User: The target is Universal stress protein from Pseudomonadota: MFKHILIATDGSDLAQKAIAQGFALAEAVGAKVTIVTVTEPWGMNVPPEVAVVYPVQEYEQAAAANARKILDDAATAGMKIQVACQTVHVKDQYPAEGIVQTASANGCDLIVMASHGHRGLMRLVLGSQAHRVVTQSATSVLICR

The starting antibody Fv is: VH: QVQLQESGPGLVKPSETLSLTCTVSGFSVHDYAVHWVRQAPGKGLEWLGVISHKEELVYNTPFTSRLTISVDTSKNQFSLKLSSVTAADTAVYYCARQSFLYLDHWGQGTLVTVSS VL: EIVLTQSPDFQSVTPKEKVTITCRASQSVSNYLHWYQQKPDQSPKLLIKHASTLESGIPSRFSGSGSGTDFTLTINSLEAEDAATYYCQQTLKFPLTFGQGTKLEIK

Predicted structure:
Amino acid sequence: MFKHILIATDGSDLAQKAIAQGFALAEAVGAKVTIVTVTEPWGMNVPPEVAVVYPVQEYEQAAAANARKILDDAATAGMKIQVACQTVHVKDQYPAEGIVQTASANGCDLIVMASHGHRGLMRLVLGSQAHRVVTQSATSVLICR
Amino acid sequence: QVQLQESGPGLVKPSETLSLTCTVSGFSVHDYAVHWVRQAPGKGLEWLGVISHKEELVYNTPFTSRLTISVDTSKNQFSLKLSSVTAADTAVYYCARQSFLYLDHWGQGTLVTVSS
Amino acid sequence: EIVLTQSPDFQSVTPKEKVTITCRASQSVSNYLHWYQQKPDQSPKLLIKHASTLESGIPSRFSGSGSGTDFTLTINSLEAEDAATYYCQQTLKFPLTFGQGTKLEIK
Repeated sequence: MFKHILIATDGSDLAQKAIAQGFALAEAVGAKVTIVTVTEPWGMNVPPEVAVVYPVQEYEQAAAANARKILDDAATAGMKIQVACQTVHVKDQYPAEGIVQTASANGCDLIVMASHGHRGLMRLVLGSQAHRVVTQSATSVLICR
Repeated sequence: QVQLQESGPGLVKPSETLSLTCTVSGFSVHDYAVHWVRQAPGKGLEWLGVISHKEELVYNTPFTSRLTISVDTSKNQFSLKLSSVTAADTAVYYCARQSFLYLDHWGQGTLVTVSS
Repeated sequence: EIVLTQSPDFQSVTPKEKVTITCRASQSVSNYLHWYQQKPDQSPKLLIKHASTLESGIPSRFSGSGSGTDFTLTINSLEAEDAATYYCQQTLKFPLTFGQGTKLEIK
């Protein structure tokens, strides 16, 4: 029986299904919930020739605000069914590593996440991250479709 | 409220140095780059250069020998100096704040006329 | 240097009509293309950032599209206050460059 469920989200529509399923499971089994979102390094969407003037602090502030919104929306979904949770924003890290490390640090015994990420259903990026979580995690993983 | 305001003499003689100040408020000069852009009367916008939040400088190529951009953080002021001016340097000069890679706030501009 | 060519240079337009302005880059700028509005005797004002993202406070009748080399600014139902000169700007490479401008006047 699961005691502490980690729900990973990037704020996408598919992630909303994972949030709903993760909270429903937590309610059914009486588990604690931690919600995690991971922000990649500011790095490499910046054109290299203009990187010298790129405002890294502005990027990090915007990423933190977006992460706060994602986590607050997810926590609200849990409150509607009376499941309280804690929220974690992991900065400057690849999603799979951030998810697995947060699960370990919080003693989570299940990871719940979507099969694909924010950039549409055909993008492989979060699909690759879901695959990495499944292969790298010692913790059980539930992939929501 | 973010504000930028250009100031300086409206008239400069040929061969002298054009010197302008941009006074800013509502943001930290340590967090944002500031650009200088000019517009000759009836013409389009011309990018002159940028000073980053770390005081790194990039100038548009035609101006590299004549243009100096600087910041005085204690006064919240940016400065532009353009040496050896000619009538071709007559323009409205703007300072503008960079957010990410675009210019989200502009000063009102100041006209500088280069004339004998 | 990346040259931005706008079309048309000038257009006389009727209120409530749809207006389309184009900007073509001499090489790809990805989505590092921004649009500014400059009304007579005013400084430029940011309208659209990263090709298609509307700046806060800008009316929804403005929209932007495109990527790479071909970009479009659209005003879906022109209002009299939209009489201005419009500039695109690329921020992929130094020197940063602007298009030559498109002036819209109301008939």

Advisor: All structures and outcomes here are computed predictions, and none is an experimental measurement.

User: The first candidate combines H:L101M and L:K93I, with each chain numbered sequentially and target residues unprefixed. Heavy-chain H:L101 in CDR-H3 rests against the target's P47, V50 and Y54, and light-chain L:K93 in CDR-L3 touches E49. What happens?

Advisor: The pair is predicted to diminish binding, so the start remains the reference, the best design so far. The new contacts are uncertain. Losing a positive charge beside acidic E49 may hurt, but neither substitution is tested alone.

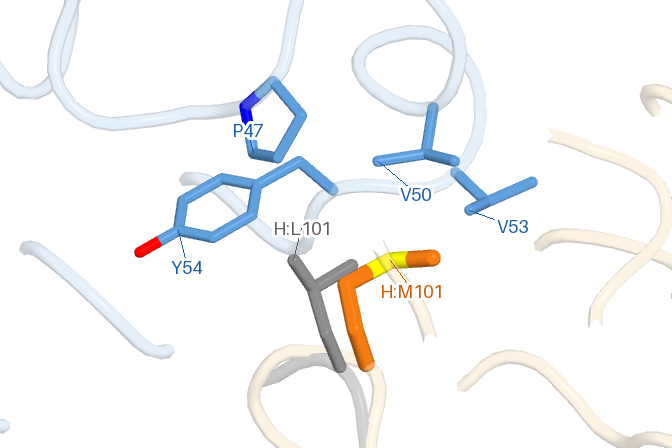
H:L101M is overlaid on the reference pose near P47, V50, V53 and Y54, with the old side chain gray, the new orange and target residues blue. Only one of the repeated predictions is pictured each time, with dashes for its possible hydrogen bonds; only those that persist from model to model count as bonds in the text.

User: What about L:T91F? This CDR-L3 threonine only grazes the target's P47 and V50.

Advisor: It is predicted to boost binding and joins the reference. L:F91 lies against the target's V50 and V53, and H:Q98 gains packing with V53. The ring probably fills hydrophobic space that the small, polar threonine leaves open.

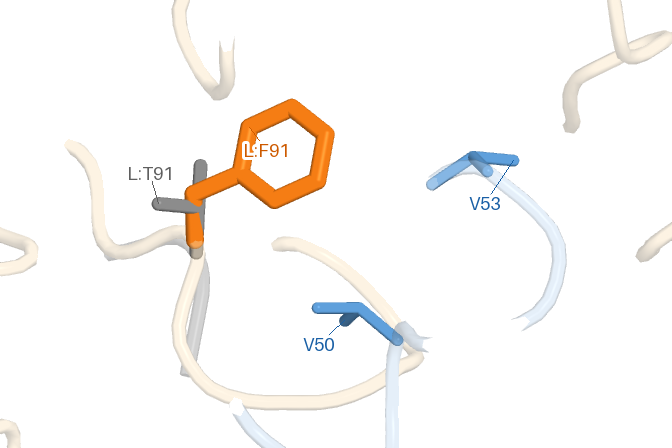
L:T91F is shown with target residues V50 and V53.

User: Next come H:Q98I and H:F100R in CDR-H3. H:Q98 touches V53 and hydrogen-bonds to its backbone. H:F100 contacts E58, Y59 and A62, and its backbone hydrogen-bonds to E58.

Advisor: Predicted binding is greatly diminished, and no reliable pose emerges. Isoleucine cannot make glutamine's side-chain hydrogen bond, and arginine removes an aromatic ring from the target helix. Either could be responsible.

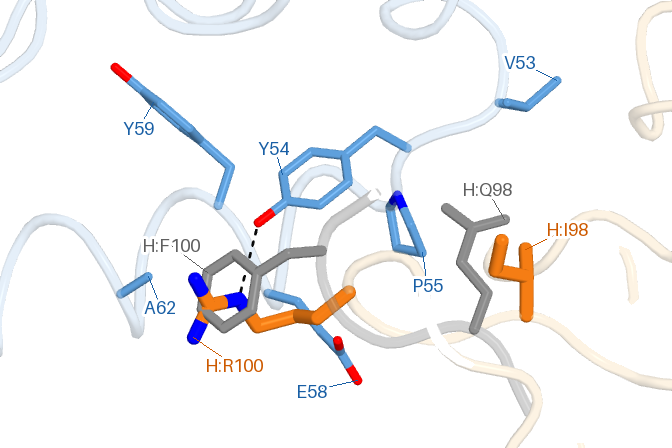
H:F100R and H:Q98I appear with target residues including V53, E58, Y59 and A62.

User: And H:L101I with L:F94N? H:L101 meets the target's P47, V50 and Y54, while L:F94 in CDR-L3 covers its V50, V52 and V53.

Advisor: Together they are predicted to diminish binding sharply, leaving the placement unclear. Small, polar asparagine seems a poor partner for these valines, though isoleucine's branching near the backbone could also disturb the fit.

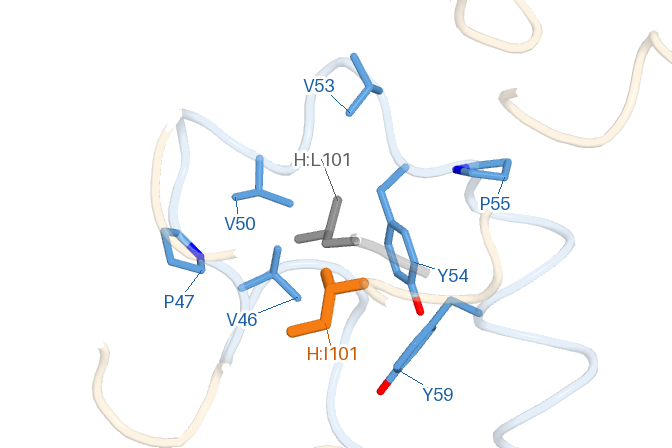
H:L101I is drawn among target residues including P47, V50 and Y54.

User: How does H:V50W fare? This CDR-H2 valine sits against the target's V53.

Advisor: Binding is predicted to diminish greatly. The complex cannot be modelled with confidence, but tryptophan is probably too bulky for the space beside V53.

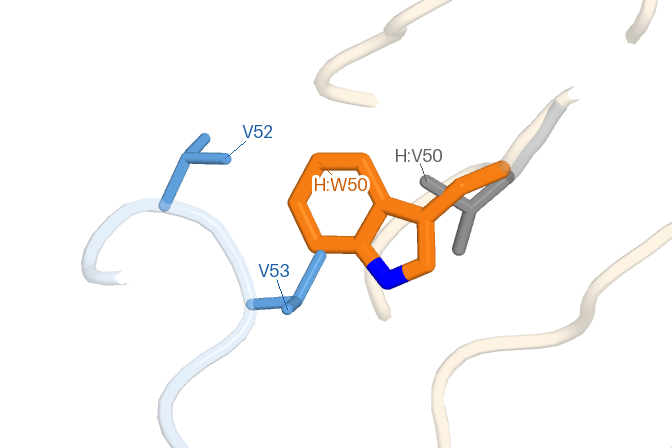
H:V50W is superimposed on the reference pose beside the target's V52 and V53.

User: What of H:K54R, at a CDR-H2 lysine with no consistent target contact?

Advisor: Predicted binding is about the same, so the reference keeps lysine. Arginine finds no lasting contact either, which likely explains why exchanging these positive side chains matters little.

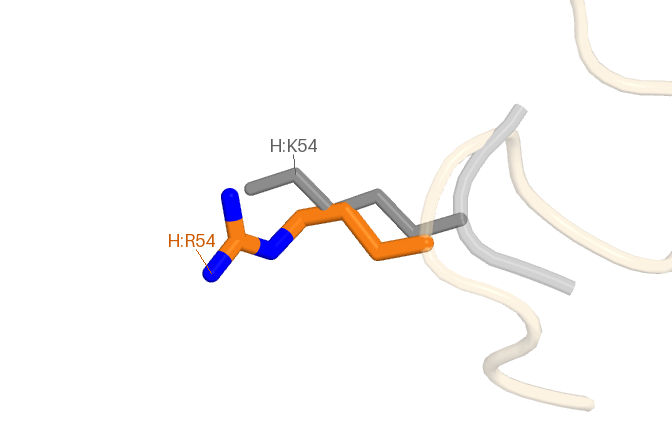
H:K54R is shown with no target residue near enough to draw.

User: L:Y32 in CDR-L1 leans on P47 and hydrogen-bonds to the backbone of N45. What does L:Y32F do?

Advisor: It leaves predicted binding essentially unchanged and is not carried forward. L:F32 still meets P47 but loses the hydrogen bond, suggesting that the hydroxyl adds little. Such a bond may only replace one with water.

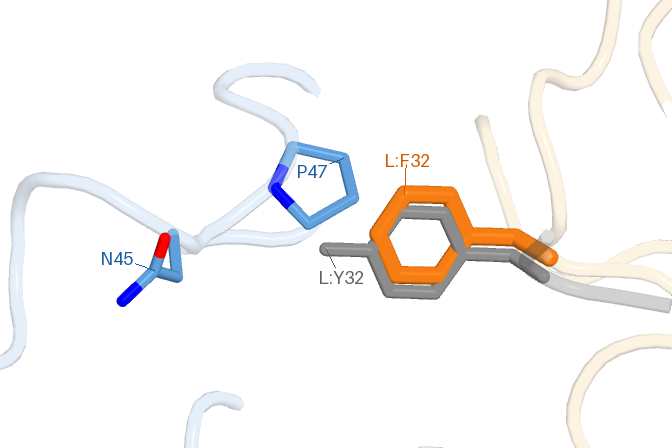
L:Y32F appears beside the target's N45 and P47.

User: How about H:S52M, where the CDR-H2 serine touches V53?

Advisor: This is predicted to diminish binding severely, with no dependable picture of the contacts. Methionine is hydrophobic like the target valine, but probably too long for a spot that serine fits.

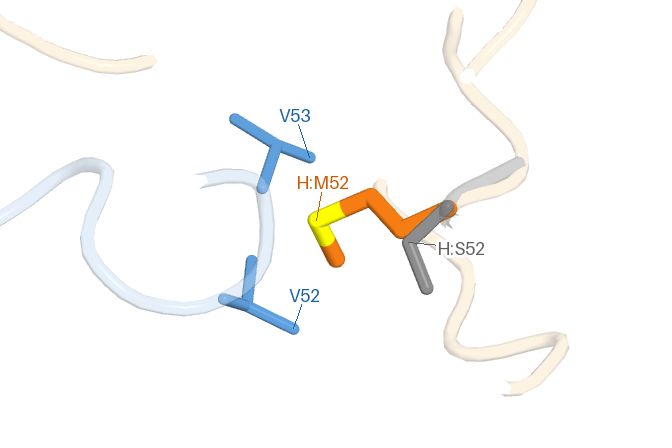
H:S52M is laid onto the reference pose near the target's V52 and V53.

User: And H:Q98W alone, replacing the glutamine that touches V53 and bonds to its backbone?

Advisor: The prediction is greatly diminished binding and an unresolved pose. Tryptophan may crowd the site, and like the earlier isoleucine it removes the amide. A precisely placed hydrogen bond plausibly matters here.

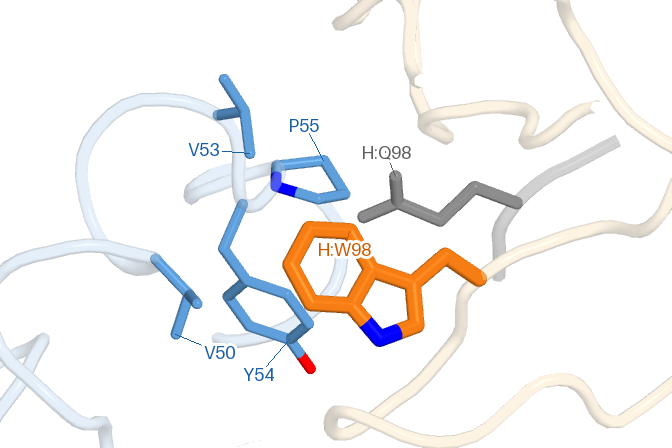
H:Q98W is shown with the target's V50, V53, Y54 and P55.

User: The next candidate pairs H:S99E with L:L92Y. H:S99 in CDR-H3 hydrogen-bonds to E58, and L:L92 in CDR-L3 rests on P47.

Advisor: It is predicted to diminish binding by a wide margin, and its contacts cannot be assigned. Glutamate may repel E58, and tyrosine may fit poorly against P47, but their effects cannot be separated.

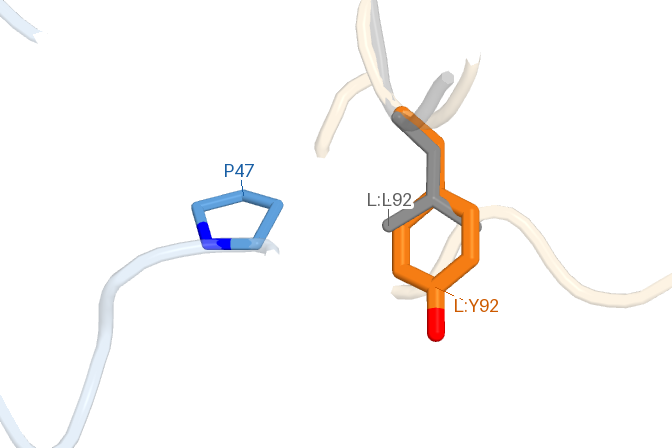
L:L92Y is overlaid on the reference pose beside the target's P47.

User: What if H:V50M accompanies L:L92F? The original residues touch V53 and P47, respectively.

Advisor: Modelled binding diminishes steeply, without a trustworthy pose. Both substitutions keep hydrophobic character while adding bulk. Crowding would fit the earlier candidates at both positions, although L:L92 is not changed alone.

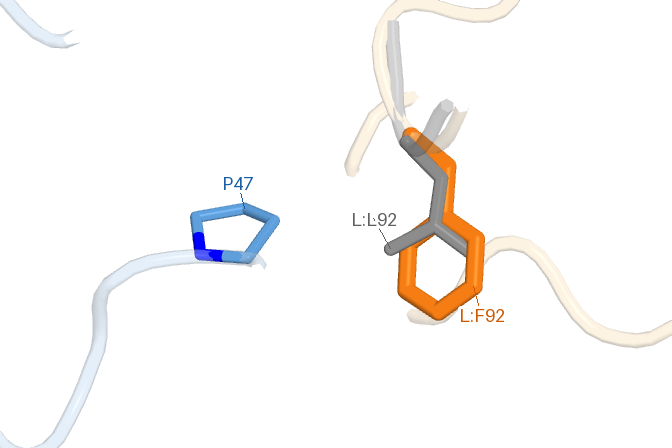
L:L92F is placed on the reference pose next to the target's P47.

User: Consider H:S52R with H:F100P. The serine touches V53, while the phenylalanine meets E58, Y59 and A62 and bonds to E58 through its backbone.

Advisor: These are predicted to diminish binding greatly, and the arrangement is uncertain. Arginine may overfill the serine's space, as methionine seems to. Proline lacks both an aromatic ring and a backbone NH to donate a hydrogen bond, so either substitution could be costly.

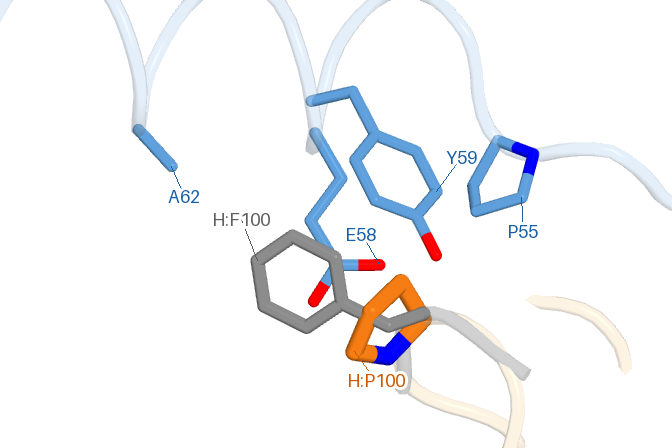
H:F100P is superimposed on the reference pose with the target's P55, E58, Y59 and A62.

User: What about H:F100Y with H:L101M? H:F100 has those same contacts, and H:L101 lies against the target's P47, V50 and Y54.

Advisor: The pair is predicted to boost binding, and both enter the reference. H:Y100 keeps the backbone bond and packing with E58 and Y59, and touches Y54 instead of A62. H:M101 meets V46, P47 and Y54, while L:F94 loses contact with V52.

A retained ring beside a flexible hydrophobic chain may fit better around Y54. Neither substitution can take sole credit, especially as H:L101M also occurs in the less favorable first candidate.

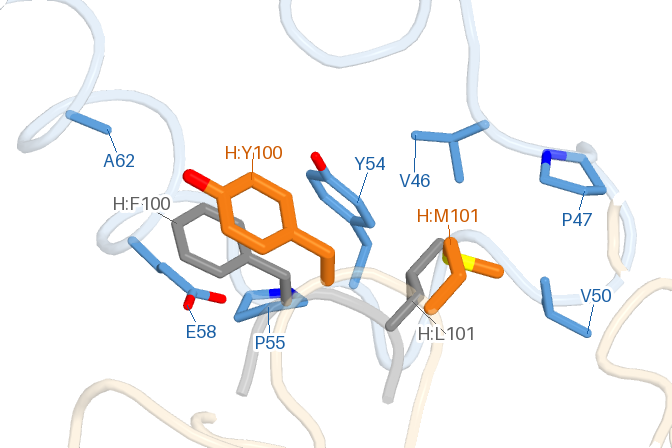
H:F100Y and H:L101M appear with target residues including V46, P47, Y54 and E58.

User: Next are H:Y32R and L:K93H. H:Y32 in CDR-H1 touches E58, and L:K93 lies against E49, forming a salt bridge.

Advisor: Binding is predicted to diminish, so the reference stands. H:R32 contacts E58 and forms a salt bridge with it, while L:H93 still touches E49 but trades its salt bridge for a hydrogen bond. L:F94 regains V52, yet H:S52 loses V53, H:Y100 loses Y54 and H:M101 loses P47. The new charge pair apparently does not make up for these losses.

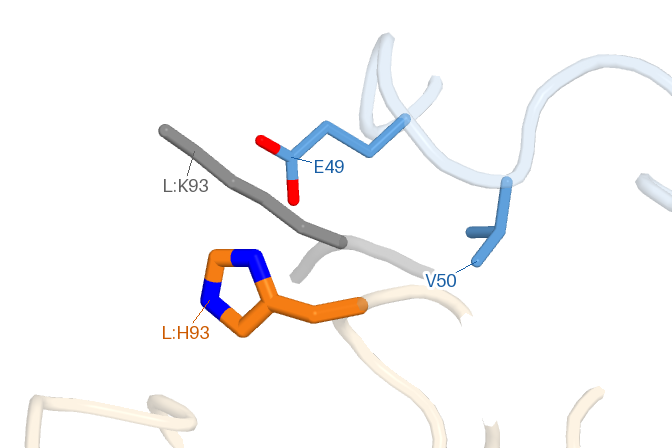
L:K93H is drawn with the target's E49 and V50.

User: And H:D31I? This CDR-H1 aspartate touches Q57.

Advisor: A boost in binding is predicted, making this candidate the reference. H:I31 contacts both Q57 and E58. Isoleucine probably lies along their side-chain carbons while removing a negative charge near E58.

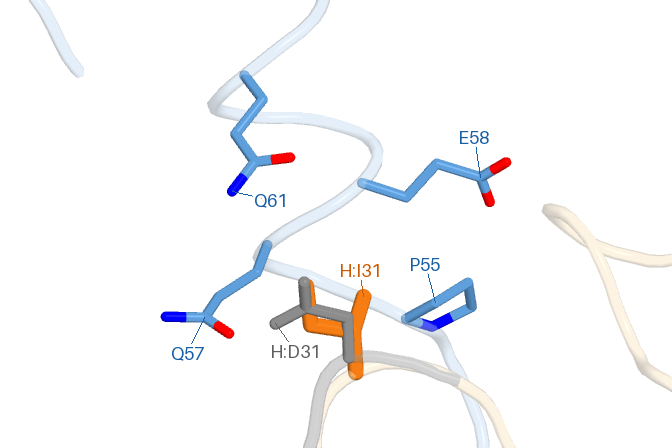
H:D31I is shown with the target's P55, Q57, E58 and Q61.

User: Which design is best overall?

Advisor: The one carrying L:T91F, H:F100Y, H:L101M and H:D31I, which together are predicted to boost binding greatly over the start, with a confidently modelled interface. Its sequence is: VH: QVQLQESGPGLVKPSETLSLTCTVSGFSVHIYAVHWVRQAPGKGLEWLGVISHKEELVYNTPFTSRLTISVDTSKNQFSLKLSSVTAADTAVYYCARQSYMYLDHWGQGTLVTVSS VL: EIVLTQSPDFQSVTPKEKVTITCRASQSVSNYLHWYQQKPDQSPKLLIKHASTLESGIPSRFSGSGSGTDFTLTINSLEAEDAATYYCQQFLKFPLTFGQGTKLEIK

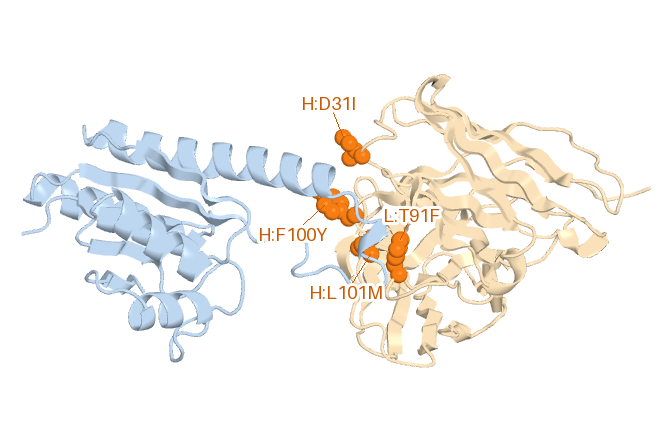
The whole final complex shows the target in pale blue and the binder in pale orange, with side chains that differ from the start as orange spheres.

User: What does this target want from a binder?

Advisor: The predictions favor hydrophobic cover over the target's P47, V50, V53 and Y54. Rings at L:F91 and L:F94 meet the valines, H:M101 reaches V50 and Y54, and P47 is covered by L:L92 and L:Y32, where phenylalanine serves about equally well.

Along the helix bearing Q57, E58 and Y59, they favor nonpolar H:I31 and designs with aromatic H:Y32 and H:Y100. The preferred designs also keep the hydrogen bonds from H:Q98 to V53's backbone and from H:S99 and the H:Y100 backbone to E58, plus the salt bridge between L:K93 and E49.

They argue most directly against bulky replacements at H:V50, H:S52 and H:Q98, all surrounding V53. Less certainly, because the evidence comes from paired substitutions, they disfavor an acid at H:S99, a ring at L:L92, losing the ring at H:Y100 or L:F94, and removing the charge of L:K93.